# Tuning a helical minibinder against an Imm11 family protein

The starting design was a 63-residue, three-helix minibinder that lay with its third helix across the target, an Imm11 family protein from Bacteroidota (possibly just one domain of it). Every structure and outcome here is a computed view of the interface, not a lab measurement.

Target sequence: MKYYVFAPSMNKKVVGHYHQTEDVVLPIKLHEPPYSGRFMKGEFLDFNPEVEIILHKKAFLTDFIDGSPQGFGIFLNDKVKELLKGFHLPPHKYHPIKVMHKGEQIAGYYWLHFFVDLYQFIDREKSFYELIDQSTKEVSLKGKIESEGQMYQIFEKYGGDYRINIEYCFKSQMPKYDLFANNIHVGYKYMSERLVDMIKEKQITGYDFVEAKNLFFEMDENG

Starting binder: MSEKLEKAKKALRKFAKEKGIKFNDPSFFFLVKKYGEELIDDFTAEDYIEFHAFVDELKIFNL

The two are predicted to dock like this:
């Protein structure tokens, strides 16, 4: 199955203005203890966080919208939410969000928060990270993916000085989700070709896709 | 260009470390906007996706 990396569109002709979102207003308590990190690390909230997105006055409304903080999630509207009902999603919640544009509240937008722990699904012998030296373009170091704590230290120590590449080999037990987030290389979100094709067919707006060439899947013993 | 992207990533990571950046810090949003606006016309789709993912990484690990 082919996958694509997803991001909100940066194309000014699509979004009207880059950055599409002028500001994001969050209840202060969500990024302070005891809540800090929960919705950003894939823990689900049992209440509506009431995220508010303020769009730039020149922005166009799109079906996917850019919004910091997306975390393990995507900002999207009712049209996308309905489309996703036909697809295989990991554990998830839709949180209504407030979208403001030129002083008017725009209804029908959500923060889709979803999570899958990829550490339980990777083949630890076949998966690896690489540090690529940006001046020489050569692999400087190659290592095994061992834990969230270890990978955090790798990204903290080497991020920005090196490009960090990860190659994933997923065990056959990995569910064939049409949409999932990466908790090993945080910030990456993947959509199946099947979902991407439907998004294009339904003329959904506000996305960028790039083929994911670093995801490999082991076959079941029975095929 | 990949070189400009890596300079932006390094600057953002340094800023986040020095300030102990919290998710809602206005200075962080300003820097993200600054680098995005300065570099967007030079980004490929792959550069943009990598930049976007990197910004999410910083928010998550600074919480």
């Amino acid at each position: 199955m082919k996958y694509y990396v997803f991001a909100p569109s940066m194309n000014k002709k699509v979004v009207g203005h880059y950055h599409q979102t002028e500001d994001v207003v969050l209840p202060i308590k969500l990024h302070e203890p005891p809540y800090s990190g929960r919705f950003m690390k894939g823990e689900f909230l049992d209440f509506n966080p009431e995220v508010e997105i303020i769009l730039h006055k020149k922005a166009f409304l799109t079906d996917f919208i850019d919004g910091s903080p997306q975390g393990f999630g995507i900002f999207l509207n009712d049209k996308v939410k309905e489309l996703l009902k036909g697809f295989h999603l990991p554990p998830h919640k839709y949180h209504p969000i407030k979208v403001m544009h030129k002083g008017e509240q725009i209804a029908g937008y959500y923060w889709l928060h979803f999570f899958v722990d990829l550490y339980q699904f990777i083949d630890r012998e076949k998966s690896f990270y690489e540090l690529i030296d940006q001046s020489t373009k050569e692999v400087s170091l190659k290592g095994k993916i061992e834990s969230e704590g270890q990978m955090y230290q790798i990204f903290e120590k080497y991020g920005g000085d090196y490009r960090i590449n990860i190659e994933y080999c997923f065990k056959s037990q990995m569910p064939k989700y049409d949409l999932f987030a990466n908790n090993i290389h945080v910030g990456y979100k993947y959509m199946s070709e099947r979902l991407v094709d439907m998004i294009k067919e339904k003329q959904i707006t506000g996305y960028d896709f790039v083929e994911a060439k670093n995801l490999f899947f082991e076959m079941d013993e029975n095929g | 260009m990949s070189e400009k992207l890596e300079k932006a990533k390094k600057a953002l990571r340094k800023f986040a470390k020095e300030k102990g950046i919290k998710f809602n810090d206005p200075s962080f949003f300003f820097l993200v906007k600054k680098y995005g606006e300065e570099l967007i016309d030079d980004f490929t789709a792959e550069d943009y996706i990598e930049f976007h993912a990197f910004v999410d990484e910083l928010k998550i690990f600074n919480l």

Along helix 3, binder Y48 nestled against target A7 through M10 and Y18, while binder A53 sat on target G187 and Y188. Binder E50 and D56 formed salt bridges with target R163 and K189, respectively, and binder I60 and F61 covered target V186. Helix 1 reached target Q134 and G159, and helix 2 ran past target M10, Y18 and H19.

Each candidate was built from, and compared with, the best design up to that point, called the parent.

## Candidate 1: F43→L, E46→I, E50→A

With F43→L, E46→I and E50→A, predicted binding was far weaker than in the parent. Binder F43 had rested on target M10, binder E46 on target V210, and binder E50 had paired with target R163. Alanine cannot form that salt bridge, which may have contributed, but the mutant could not be placed reliably enough to read its contacts. The starting design remained the parent.

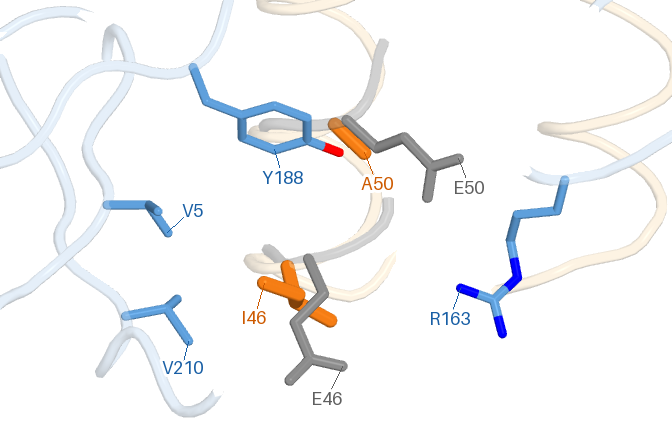
Binder E50→A and E46→I, with old side chains in gray, new ones in orange, and target V5, R163, Y188 and V210 in blue. Throughout, dashed lines are the polar contacts of just the one model drawn; only those that persist from model to model count as bonds in the text.

## Candidate 2: E6→D, R13→N

The binder was altered by E6→D and R13→N, and its modelled grip stayed about the same. Binder D6 still touched target Q134 and added salt bridges to target K137 and R163. Binder N13 touched target G160 but lacked arginine's hydrogen bond to the target G159 backbone, and binder K59 lost its bond to target S68. Gains and losses may have cancelled, and neither mutation was kept.

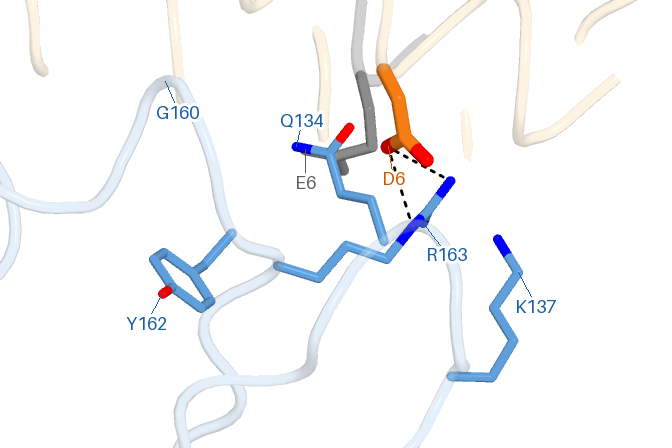
Binder E6→D with target Q134, K137 and R163.

## Candidate 3: R13→H, N24→T, K33→Q

For R13→H, N24→T and K33→Q, predicted affinity went up. Where arginine had reached only target G159, binder H13 hydrogen-bonded to the backbones of target F155 and E156 and lay against F155, G159 and G160. Binder F54 and L58 also closed onto target F155.

That tighter fit plausibly outweighed the losses: binder T24 gave up a hydrogen bond to target H31, binder Q33 a salt bridge to target E22, and binder E50 its bridge to target R163. All three mutations were carried forward.

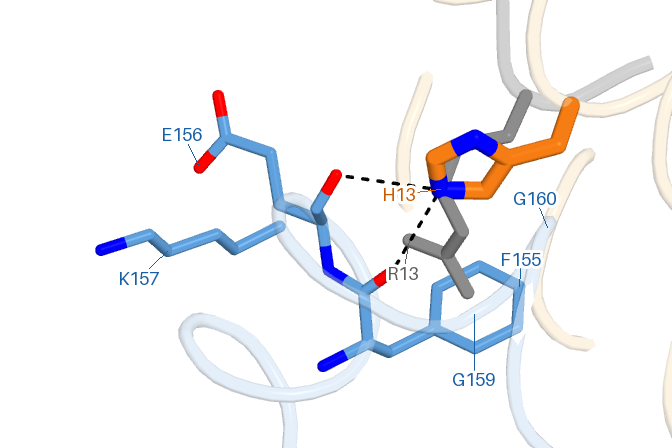
Binder R13→H with target F155, E156, G159 and G160.

## Candidate 4: E6→I, I49→V, E57→M

In the E6→I, I49→V and E57→M variant, computed binding was stronger than in the parent. Binder I6 kept target Q134 but lost a salt bridge to target K137. Binder V49 held target V5 and V210 and added Y188. Binder M57 dropped glutamate's hydrogen bonds to target H185 and V186 and lay among target Y152, F155 and H185. Removing a carboxylate from that aromatic neighborhood may have helped, though no mutation was tested alone. This became the parent.

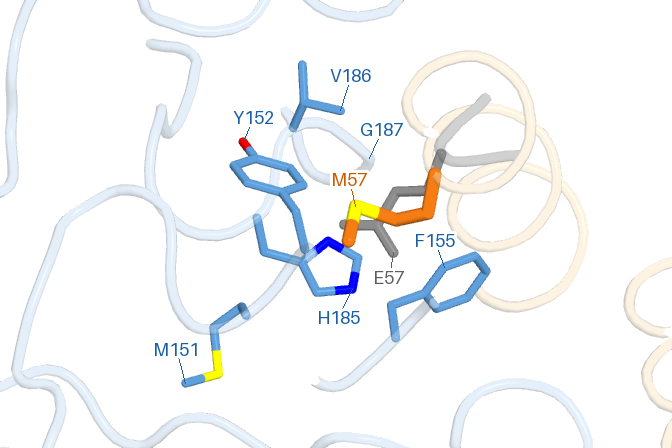
Binder E57→M with target Y152, F155, H185 and V186.

## Candidate 5: D56→N, K59→V, I60→Y

Introducing D56→N, K59→V and I60→Y left the predicted grip much as it was. Binder N56 traded the salt bridge with target K189 for contact with target Q70, and binder V59 let go of target S68 and P69. Binder Y60 covered target M40, Y152 and V186 just as isoleucine had, suggesting room for a ring there. The parent stayed.

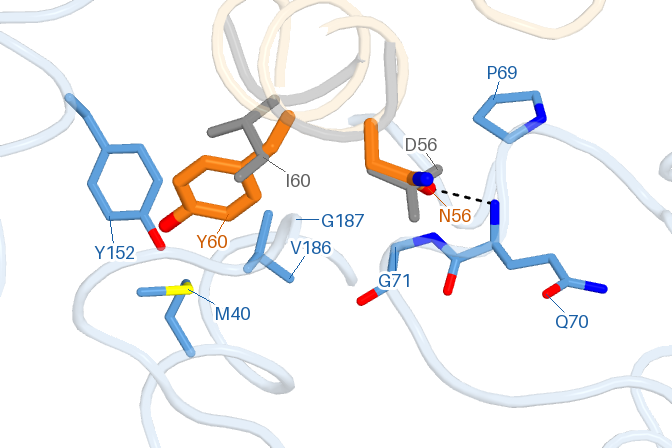
Binder I60→Y and D56→N with target M40, Q70, Y152 and V186.

## Candidate 6: Q33→T, M57→N

For Q33→T and M57→N, expected affinity was essentially flat. Binder T33 only grazed target H19, losing glutamine's hydrogen bonds in that region. Binder N57 left target Y152 and H185 but stayed on F155 and bonded to the target V186 backbone, which perhaps compensated. Neither mutation was retained.

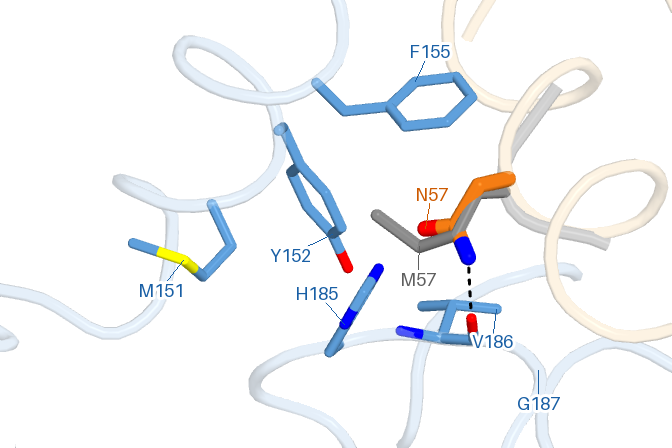
Binder M57→N with target Y152, F155, H185 and V186.

## Candidate 7: K17→R, F54→M, F61→N

With K17→R, F54→M and F61→N, modelled binding was weaker than in the parent. Binder position 17 remained at the fringe of target E156 and K157, and binder M54 still met target F155. Binder N61, however, left target F155 and E156 for Y152. Taking two aromatic rings away from target F155 probably left it less well buried. The candidate was dropped.

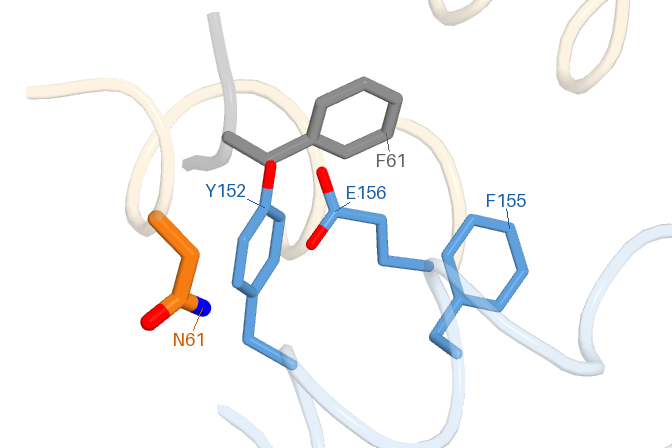
Binder F61→N with target Y152, F155 and E156.

## Candidate 8: F29→K, I40→V

The binder was changed by F29→K and I40→V, and its predicted hold tightened. Binder F29 had leaned on target V24, whereas lysine formed a salt bridge with the neighboring target D23. The smaller binder V40 preserved contact with target M10 and Y18, and binder D56 picked up target V186. The new charge pair is a plausible explanation, although the valine may share the credit. Both mutations entered the parent.

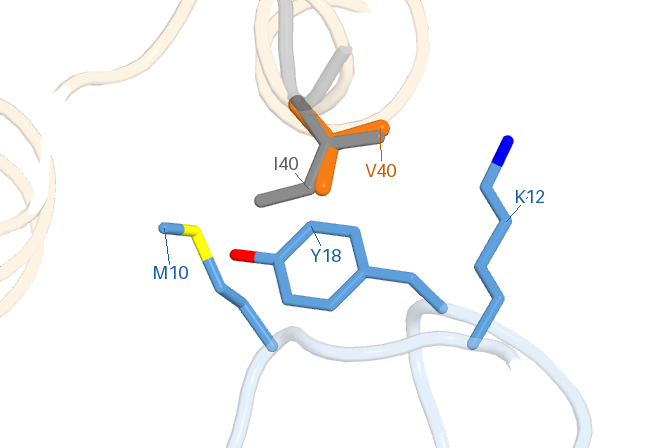
Binder I40→V with target M10, K12 and Y18.

## Candidate 9: K22→D, V40→I, A53→M

For K22→D, V40→I and A53→M, computed affinity fell sharply. Binder K22 had only brushed target H31, but aspartate put a negative charge near target E32. Binder I40 and M53 kept their predecessors' partners, with methionine now against target G187 and Y188, where alanine had sufficed. Repulsion and crowding could both have shifted the binder, whose F23 slipped off target M40. None of the three was kept.

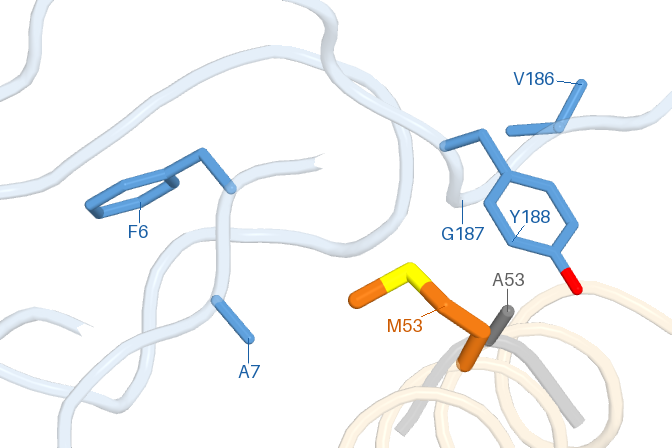
Binder A53→M with target A7, G187 and Y188.

## Candidate 10: K10→E, F43→M, F54→Y

In the K10→E, F43→M and F54→Y variant, binding was predicted to be far weaker than in the parent. Binder K10 had formed a salt bridge with target D161, so glutamate turned an attractive pair into two adjacent acids. Binder M43 still touched target M10, and binder Y54 still touched target F155. Charge reversal is the most obvious suspect, though it was not isolated. The parent was unchanged.

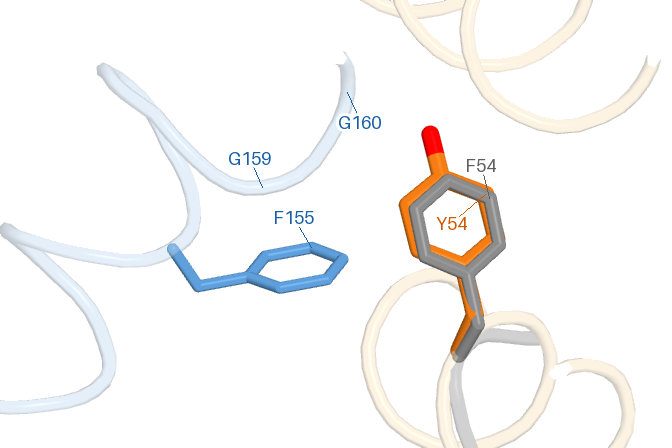
Binder F54→Y with target F155, G159 and G160.

## Candidate 11: L58→N, F61→L

Making L58→N and F61→L loosened the modelled grip greatly. Binder N58 still met target F155, but offered that ring a polar amide in place of a greasy side chain. Binder L61 kept target E156 and no longer reached F155. A thinner hydrophobic cover on that target ring likely mattered, and the pair was discarded.

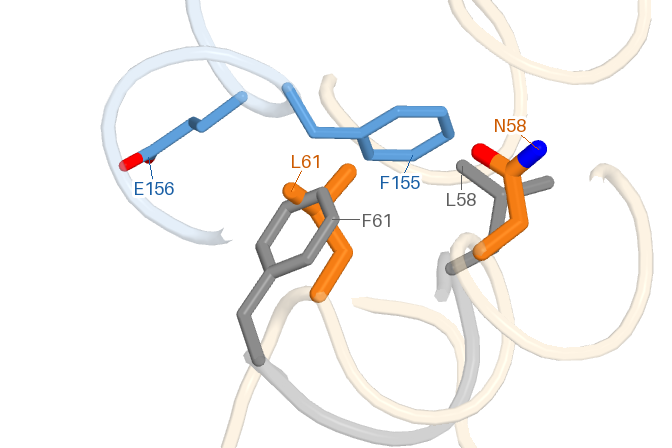
Binder F61→L and L58→N with target F155 and E156.

## Candidate 12: F23→Y, M57→R

For F23→Y and M57→R, predicted affinity rose. Binder Y23 stayed on target M40 and exchanged contacts with target L26 and F39 for a hydrogen bond to H31. Binder R57 left target Y152 but kept F155, H185 and V186, adding hydrogen bonds to target H185 and the V186 backbone. The backbones of binder I60 and F61 also bonded to target Y152.

Arginine may suit this site because its long stem can pack like methionine while its tip donates hydrogen bonds. Both mutations were carried forward.

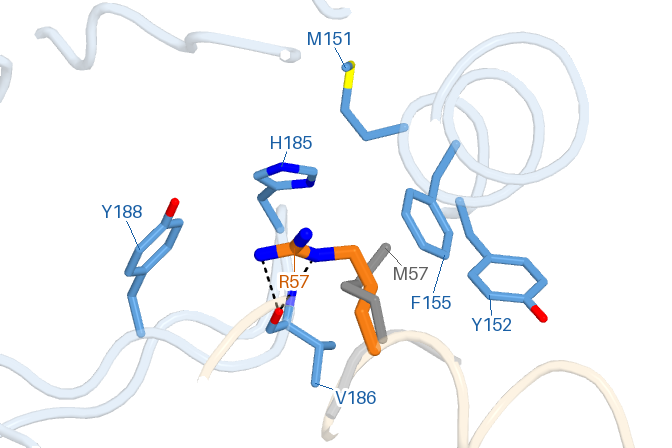
Binder M57→R with target Y152, F155, H185 and V186.

## Candidate 13: M1→N, V40→F

With M1→N and V40→F, expected binding was weaker than in the parent. Binder N1 lost methionine's contact with target R163. Binder F40 reached beyond target M10 and Y18 to N11 and K12, but binder D41 lost its salt bridge to target K12 and binder F43 came off target M10. The bulky ring seems to have gained contacts at its neighbors' expense. The parent stood.

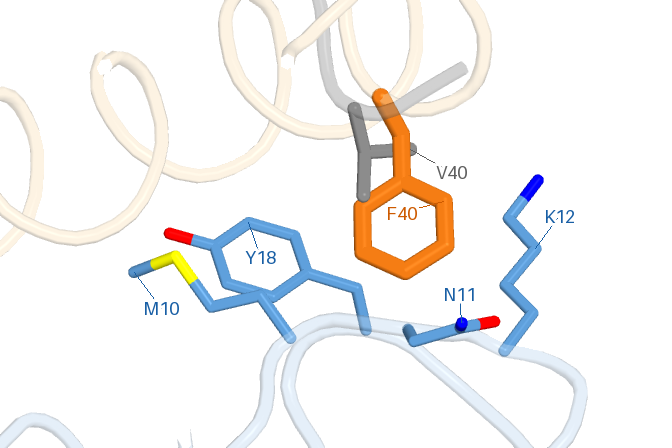
Binder V40→F with target M10, N11, K12 and Y18.

## Candidate 14: K34→D, I60→F

The binder took K34→D and I60→F with little change in its computed grip. Binder position 34 had no lasting target contact in either form. Binder F60 kept target Y152 and V186 and added M40 and K41, while binder Y23 lost its hydrogen bond to target H31. As with tyrosine earlier, a ring at binder position 60 appeared tolerated without clear benefit. Neither mutation was adopted.

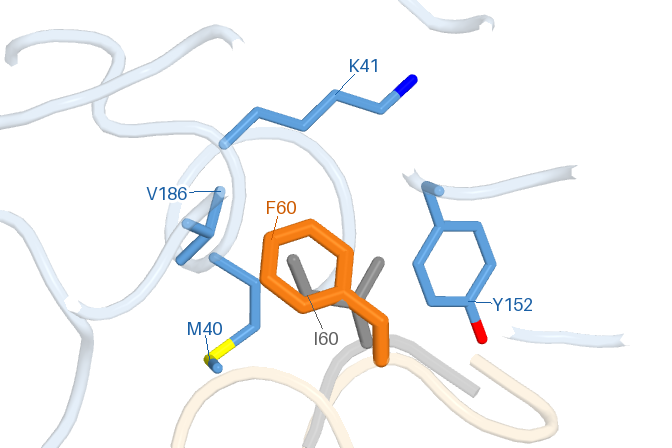
Binder I60→F with target M40, K41, Y152 and V186.

## Candidate 15: K10→E, A53→K

For K10→E and A53→K, predicted affinity dropped steeply. In the parent, binder K10 paired with target D161 and binder A53 fitted against target G187 and Y188. No trustworthy placement emerged for the mutant, so its contacts cannot explain the result. Still, it repeated two features of earlier large losses: an acid at binder position 10 and a long side chain at 53. It was set aside.

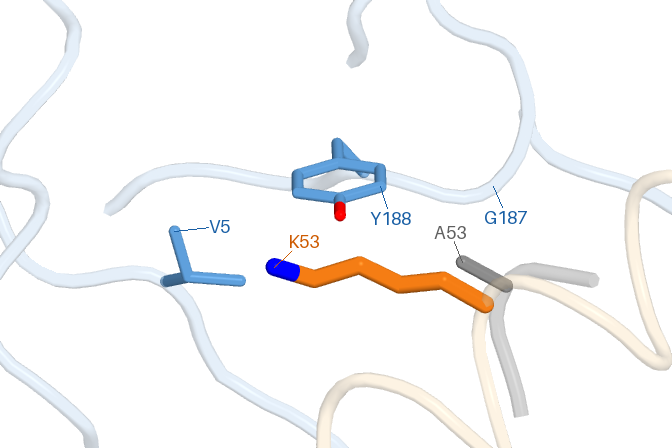
Binder A53→K with target V5, G187 and Y188.

## Candidate 16: V49→I, F54→V

In the V49→I and F54→V variant, modelled binding was weaker than in the parent. Binder I49 kept target V5 and V210 and added Y188. Binder V54 fell short of target F155, and binder H13 lost its hydrogen bond to that residue's backbone. Uncovering target F155 is again a likely cause, though isoleucine may have contributed. Both mutations were rejected.

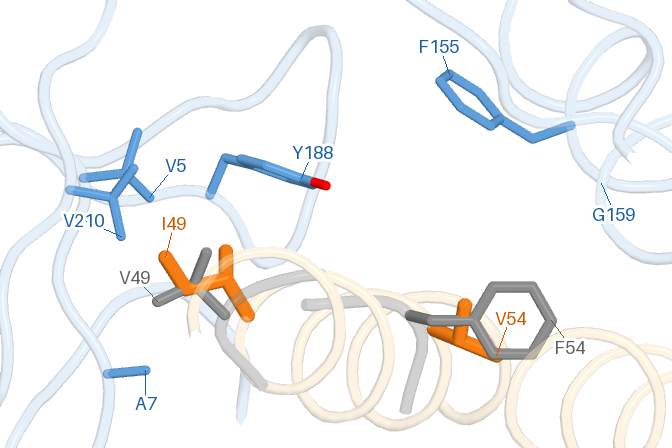
Binder V49→I and F54→V with target V5, F155, Y188 and V210.

## The resulting design

Candidate 12 was the best overall, with a confidently modelled interface and far stronger predicted binding than the start. It carried E6→I, R13→H, F23→Y, N24→T, F29→K, K33→Q, I40→V, I49→V and E57→R, the last by way of methionine.

Final binder: MSEKLIKAKKALHKFAKEKGIKYTDPSFKFLVQKYGEELVDDFTAEDYVEFHAFVDRLKIFNL

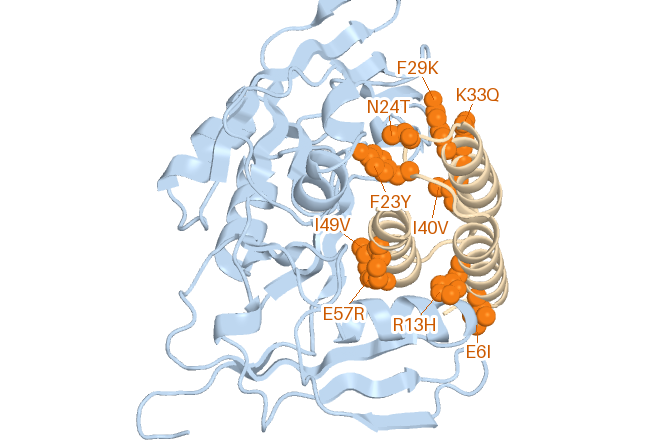
The final complex, with the target in pale blue, the binder in pale orange and side chains that differ from the start as orange spheres.

## What this target wants from a binder

Because mutations always came in groups, these preferences are inferences. The predictions favored a hydrophobic collar around target F155, built from binder F54, L58 and F61. Beside it, they favored binder H13 bonding to the target backbone and binder R57 combining packing with hydrogen bonds at target H185 and V186. Binder Y48 made broad contact around target P8 and M10, but was never varied.

The predictions also favored complementary charges, with binder K10 facing target D161, binder K29 facing target D23 and binder D41 facing target K12. Compact side chains fared best at binder positions 40, 49 and 53, whereas position 60 accepted either isoleucine or an aromatic ring.

The changes to avoid, on these predictions, were acids at binder positions 10 and 22, bulk at 40 and 53, and smaller or more polar residues around target F155. Replacing binder F43, E46 and E50 together was also strongly disfavored.